# Redesigning a nanobody against ribosomal protein eS24

The starting design is a 113-residue nanobody directed at eS24, a small ribosomal subunit protein from a Thermoprotei archaeon.

Target: MSSPKWTFEITKERENKLIGRKELLVLIKHVGMGTPARYEVRERIAKAFNIPIDLVYVRSLRTEYGKGESIAEVHIYNDPKRALAFEPEHIRIRNLPPEERKKVLEAKRRG

Starting binder: DVQLQASGGGSVQAGGSLRLSCVASQNIFSFDAMGWYRQVPGSQRERVALIFRTSTSAAGSVEGRFTISRDNAKNSIYLQMNNLKPEDSAVYYCRAVSDFAYWGQGTQVTVSS

Predicted structure:
Amino acid sequence: MSSPKWTFEITKERENKLIGRKELLVLIKHVGMGTPARYEVRERIAKAFNIPIDLVYVRSLRTEYGKGESIAEVHIYNDPKRALAFEPEHIRIRNLPPEERKKVLEAKRRG
Amino acid sequence: DVQLQASGGGSVQAGGSLRLSCVASQNIFSFDAMGWYRQVPGSQRERVALIFRTSTSAAGSVEGRFTISRDNAKNSIYLQMNNLKPEDSAVYYCRAVSDFAYWGQGTQVTVSS
Repeated sequence: MSSPKWTFEITKERENKLIGRKELLVLIKHVGMGTPARYEVRERIAKAFNIPIDLVYVRSLRTEYGKGESIAEVHIYNDPKRALAFEPEHIRIRNLPPEERKKVLEAKRRG
Repeated sequence: DVQLQASGGGSVQAGGSLRLSCVASQNIFSFDAMGWYRQVPGSQRERVALIFRTSTSAAGSVEGRFTISRDNAKNSIYLQMNNLKPEDSAVYYCRAVSDFAYWGQGTQVTVSS
């Protein structure tokens, strides 16, 4: 088993019962490397909670470059329908892998 | 390959306590997360409590009653279950996550009213 390139810690967790989602603040430590992509953060959070990735969205990711640390706001929905209803489309698109995001944006431009 | 051995299940009356243990075959500090899940026949495994490198998370249904903890020297995590209710009856599974996810064998918890 290899060590991960970067680590994360959940510094705050709140349940939004009205929307049916969990809201996290996640501290990401990536000293000596660039900020992880939103999709990479999304994937590791989903795996850690043992939930489908379509329930997890990185709402924002802000980096302190001098510290090698970033703070992510992460939403975890109770089910996919609630995610589609409440997570804005532009956020859902940003959470896709780069190639998939390009395809979705190109398809939207054409039609 | 990671092996996880869960133990500590048993029968207890409502209001009682049990402590589950899960021993890993390797250093547990290297995992992103470890945790406990539970399952009744015919249902999916339900998340009970997770432990990350520096924080913990518990399901709402067990918040305040169950506490997850870690002992790095023993390569173990624990689930202290207090004020047990009949609805807590289930098979409890230990899980560890790194590049892959690993599951332990289940340990049965039965709470009688």

Numbering runs sequentially along each chain, not by an antibody scheme. All structures and binding effects here, however plausible, are computed rather than measured.

The binder spans a target strand and the end of a helix. CDR2 follows the strand, with F52 against target F8, I10 and F49, and T54, S55 and S57 hydrogen-bonding to target E9, I10 and E13. CDR1's D32 forms a salt bridge with target R44. Framework Y37 and R47 join CDR3's R95 in contacting target residues 47 to 50, where the helix ends.

Each mutant is built from, and compared with, the best design so far, called the reference. All changes are in the binder.

## R95->A + V97->P

With R95->A + V97->P, predicted binding gets much worse. R95 hydrogen-bonds to target N50 and the backbone of K47 and A48, while V97 rests on the latter two. Alanine cannot make those bonds, and proline constrains the loop. The mutant has no reliable pose, so these causes are inferred.

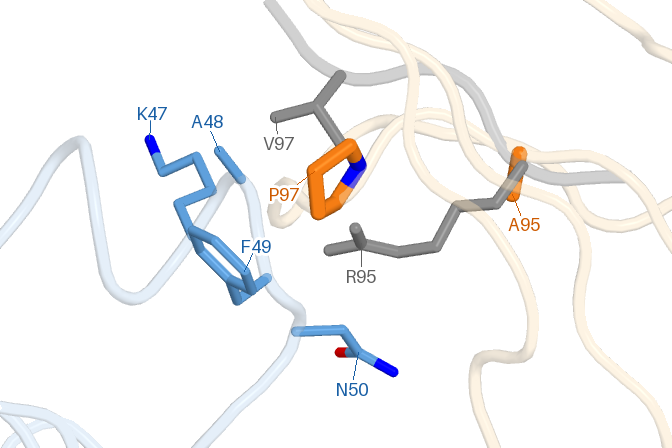
R95->A and V97->P on the reference pose near target K47 to N50, with old side chains gray, new ones orange and target residues blue. Here and below, any dashes link polar atoms that lie close in one sampled model; the text counts only contacts that most of the models share.

## S30->W + F52->W

The short version for S30->W + F52->W: predicted binding is worse. S30 has no lasting contact, whereas F52 sits among three hydrophobic target residues. Tryptophan may be too large there, but no clear binding mode emerges to confirm it.

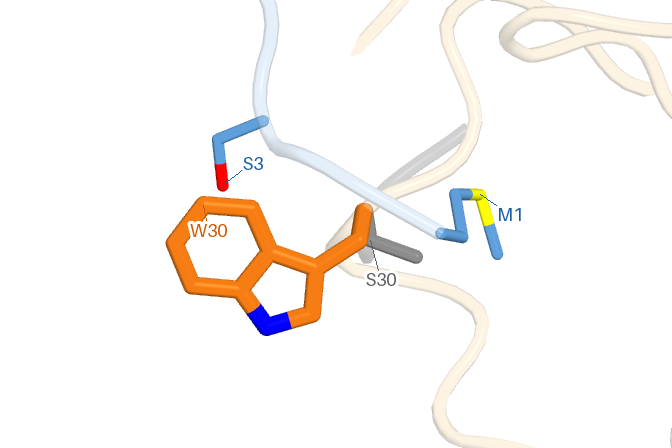
S30->W on the reference pose near target M1 and S3.

## F52->L + T54->N + S57->A

Introducing F52->L + T54->N + S57->A leaves predicted affinity about the same. L52 keeps target I10 and F49 but loses F8, N54 touches E9 without the former hydrogen bond, and A57 releases E13. Binder S55 and R95 each lose a backbone bond too. A new contact between binder V2 and target M1, and the separation of binder R47 from like-charged K22, may compensate.

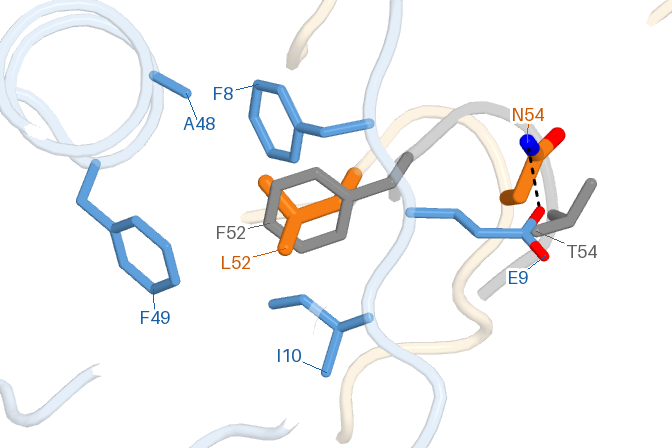
F52->L and T54->N beside target F8, E9, I10 and F49.

## F52->Y + S98->Y

F52->Y + S98->Y is predicted to be highly detrimental, with no dependable pose. One change adds a hydroxyl to the ring lying against target F8, I10 and F49. The other enlarges a serine that only grazes target K47. Either could crowd the interface.

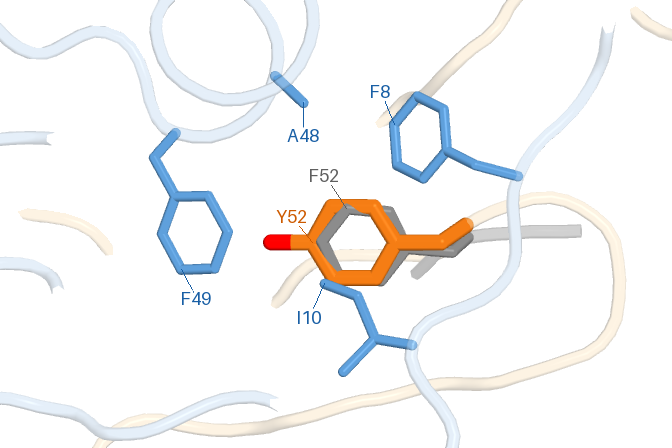
F52->Y beside target F8, I10 and F49.

## F31->L + L50->Y + D99->S

F31->L + L50->Y + D99->S brings a large predicted affinity loss, and the binder's placement becomes uncertain. F31 has no consistent contact, and D99 bonds to target K47 through its backbone, which serine retains. Suspicion therefore falls on L50, where tyrosine may not fit against target F49.

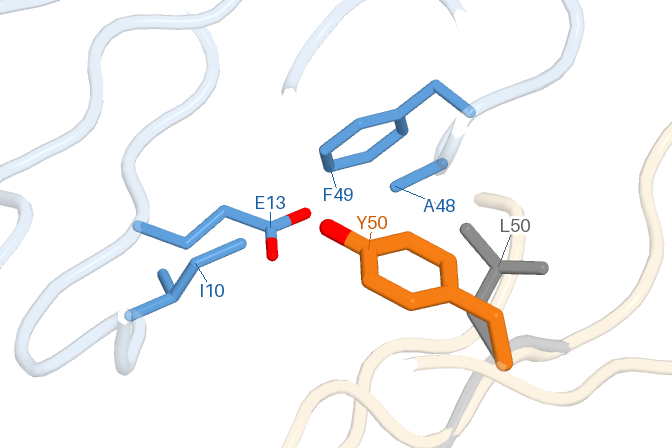
L50->Y on the reference pose near target I10 and F49.

## S30->D + L50->H

Where S30->D + L50->H is made, predicted affinity falls sharply and no convincing complex forms. Histidine puts a polar ring where leucine meets target F49, plausibly a poor match. The added charge at position 30, previously out of steady contact, may also contribute.

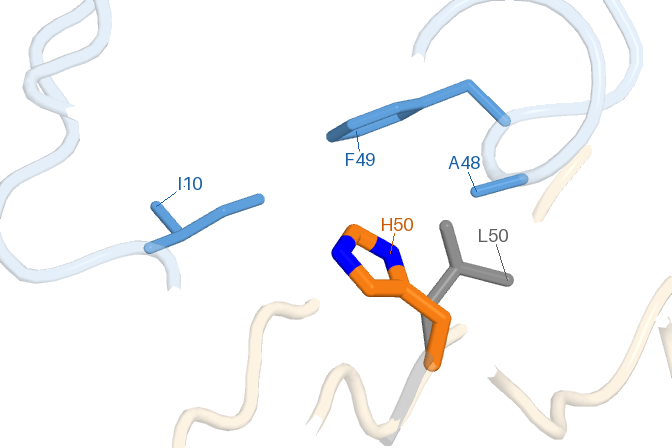
L50->H on the reference pose near target I10, A48 and F49.

## F52->L + R95->Q

When it comes to F52->L + R95->Q, modelled binding gets worse. L52 keeps target F8 and I10 but loses F49. Q95 merely brushes target N50, giving up all of arginine's hydrogen bonds. Since F52->L was tolerated in other company, the shorter, uncharged glutamine is the likelier cause.

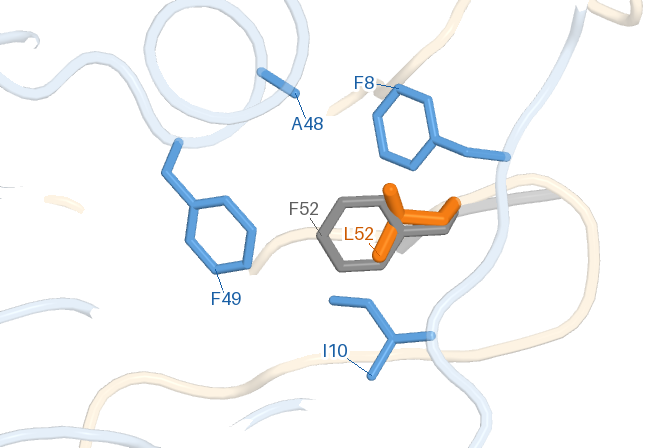
F52->L beside target F8, I10 and F49.

## F31->Y + S55->N

In short, F31->Y + S55->N is expected to bind far worse, and its pose is unresolved. S55 hydrogen-bonds to the backbone of target I10, a close approach that may not suit the longer asparagine. Contacts offer no explanation at position 31.

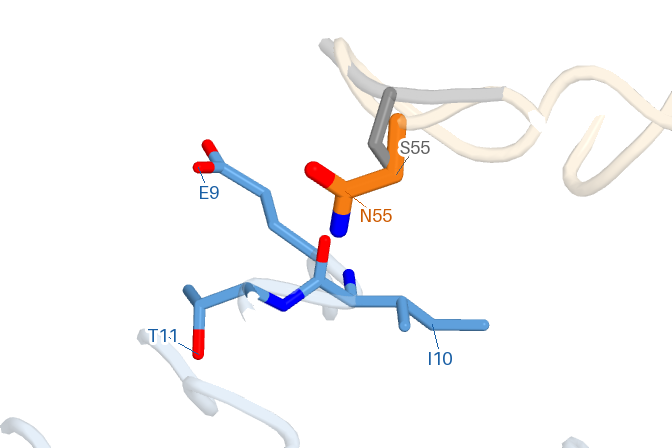
S55->N on the reference pose near target E9, I10 and T11.

## S57->T + D99->E

Introducing S57->T + D99->E raises predicted affinity. Threonine preserves the hydrogen bond to target E13, and E99 preserves the backbone bond to target K47. Binder R47 no longer lies near target K22, but that also happened in mutants that did not improve, so the contacts leave the gain largely unexplained. This mutant becomes the reference.

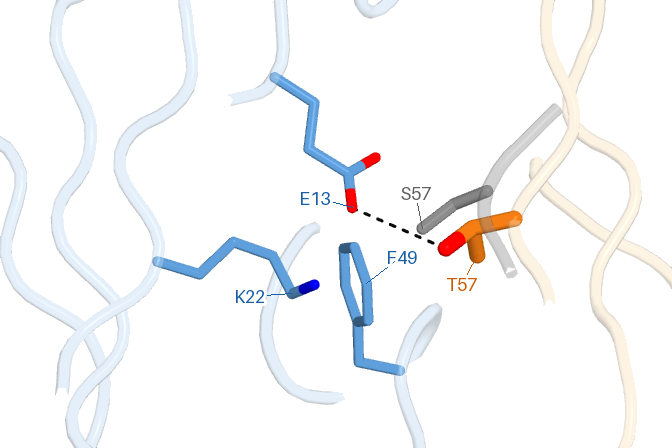
S57->T beside target E13, K22 and F49.

## F31->I + R53->D

F31->I + R53->D is likely to be very harmful to binding, as the model finds no trustworthy pose. R53 touches target T7 and lies near like-charged R44, so aspartate might seem helpful, but it also brings negative charge toward target E9. Alternatively, F31 may support CDR1's shape without gripping the target.

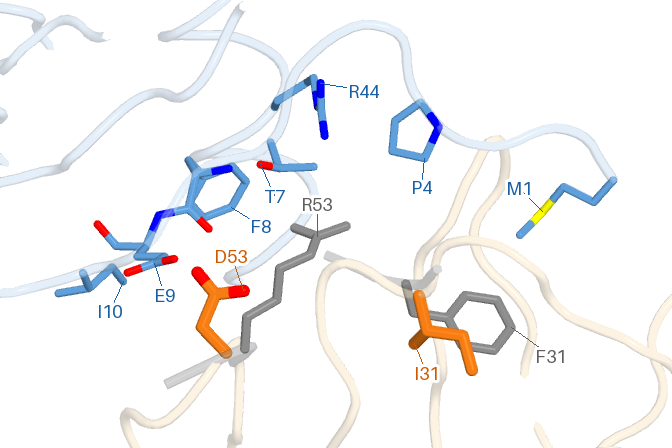
F31->I and R53->D on the reference pose near target T7, E9 and R44.

## T54->V + V97->I + S98->H

T54->V + V97->I + S98->H points to a large affinity loss, again without a settled pose. Valine removes a hydroxyl beside target E9, isoleucine adds bulk against K47 and A48, and histidine enlarges a residue now touching M1. Their effects cannot be separated.

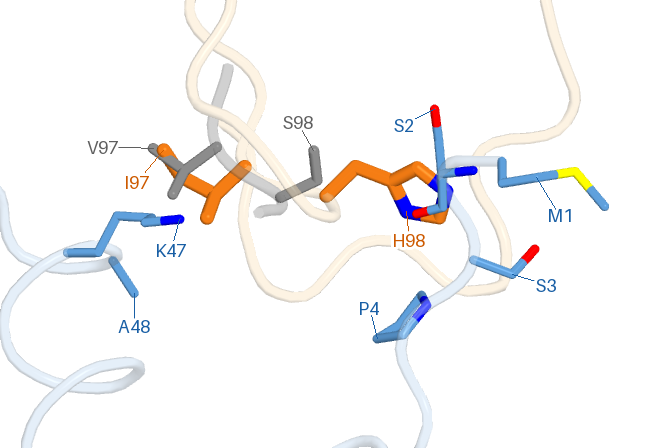
V97->I and S98->H beside target M1, K47 and A48.

## D32->E + F52->Q

Where D32->E + F52->Q is made, predicted affinity climbs. E32 retains the salt bridge to target R44 and the contact with F8. Q52 trades hydrophobic packing for hydrogen bonds to the backbone of target F8 and I10. An amide both donates and accepts such bonds, which suits an exposed strand edge.

Nearby, binder R47 swaps its bond to the F49 backbone for a salt bridge with target E13, and Y37 gains a bond to the A48 backbone, though binder A33 loses touch with A48. Credit belongs to the pair of changes, and both enter the reference.

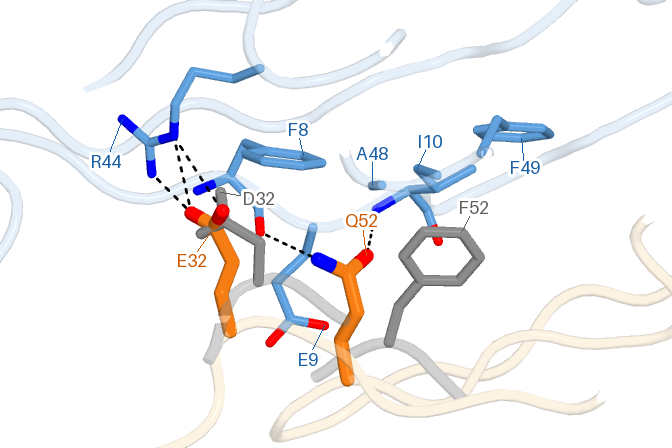
D32->E and F52->Q beside target F8, I10 and R44.

## E32->Y + R95->G

With E32->Y + R95->G, computed binding gets much worse and no firm pose remains. Tyrosine cannot form the salt bridge to target R44, and glycine has no side chain to reach the backbone of K47 and A48. Two polar anchors are presumably lost together.

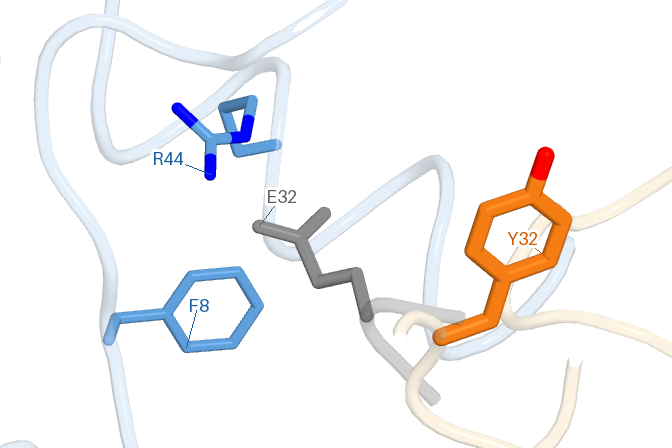
E32->Y on the reference pose near target F8 and R44.

## L50->P + T57->N + S98->H

The verdict on L50->P + T57->N + S98->H: predicted binding is far worse, with no well-defined complex. Proline may distort the binder strand facing target F49. Asparagine replaces a threonine now nestled against target I10 and E13, and histidine could disturb position 98's backbone bond to K47.

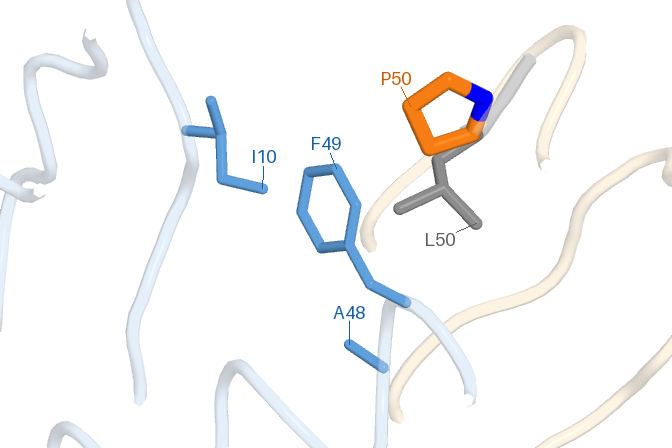
L50->P on the reference pose near target I10, A48 and F49.

## L50->I + S55->N

Introducing L50->I + S55->N greatly lowers predicted affinity and leaves the pose in doubt. Isoleucine is still hydrophobic but branches closer to the backbone, perhaps fitting target F49 less well. S55 by now bonds to both target E9 and I10, a network asparagine could disrupt.

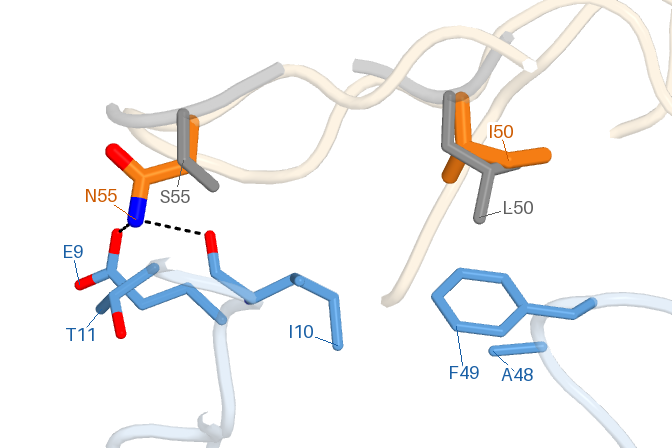
L50->I and S55->N beside target E9, I10 and F49.

## E32->Q + F100->Y

E32->Q + F100->Y is predicted to be strongly detrimental, yielding no credible pose. Glutamine has glutamate's size but lacks the charge that pairs with target R44. Because F100 only skims target K47, the lost salt bridge is the more probable cause.

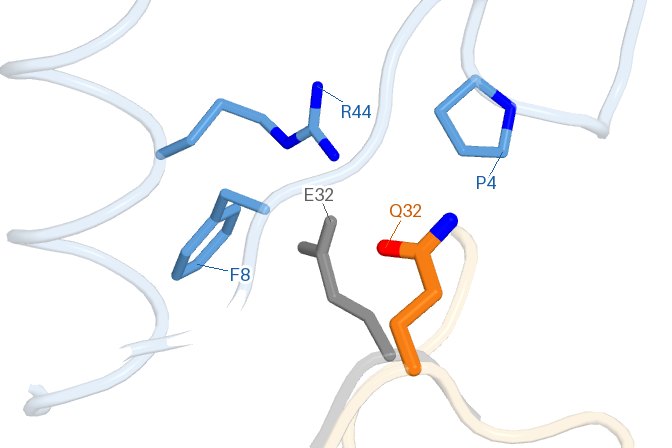
E32->Q on the reference pose near target F8 and R44.

## A33->V + R53->I + A58->Y

A33->V + R53->I + A58->Y brings a predicted affinity gain. The larger V33 restores contact with target A48. I53 keeps the backbone bond to target E9 while shedding a positive charge, and Y58, like alanine, hardly meets E13. Binder Y37 also regains a bond to the F49 backbone. Better packing is a plausible reason, though no change is tested alone. All three are kept.

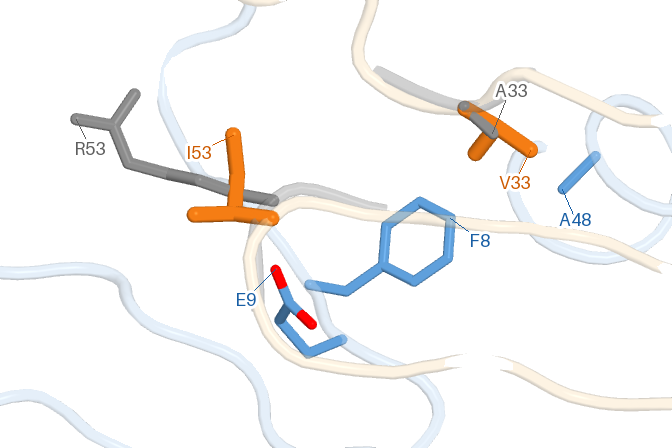
A33->V and R53->I beside target F8, E9 and A48.

## What the target wants from a binder

The best design combines D32->E + A33->V + F52->Q + R53->I + S57->T + A58->Y + D99->E. It has a confidently modelled interface and is predicted to bind far better than the start.

Final binder: DVQLQASGGGSVQAGGSLRLSCVASQNIFSFEVMGWYRQVPGSQRERVALIQITSTTYAGSVEGRFTISRDNAKNSIYLQMNNLKPEDSAVYYCRAVSEFAYWGQGTQVTVSS

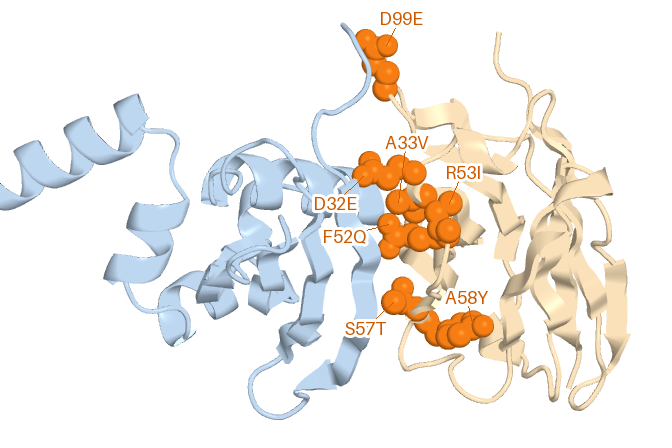
The final complex, with the target pale blue, the binder pale orange and changed side chains as orange spheres.

Along the target strand from F8 to I10, the predictions favor hydrogen bonding: an amide at binder position 52, the backbone at 53, and small hydroxyl side chains at 54 and 55. Target R44 calls for an acid at position 32, and target E13 pairs with binder R47.

At the helix end, the predictions favor binder R95 and Y37 bonding to the target backbone, with modest aliphatic side chains at 33, 50 and 97 against target A48, F49 and K47, respectively. Binder positions 98 and 99 hold target K47 through their backbones.

They argue against replacing R95, L50 or F31, neutralizing position 32, or placing asparagine at 55 and larger rings at 52 or 98. Because every mutant carries several changes, these cautions are inferences, firmest where the same position suffers repeatedly.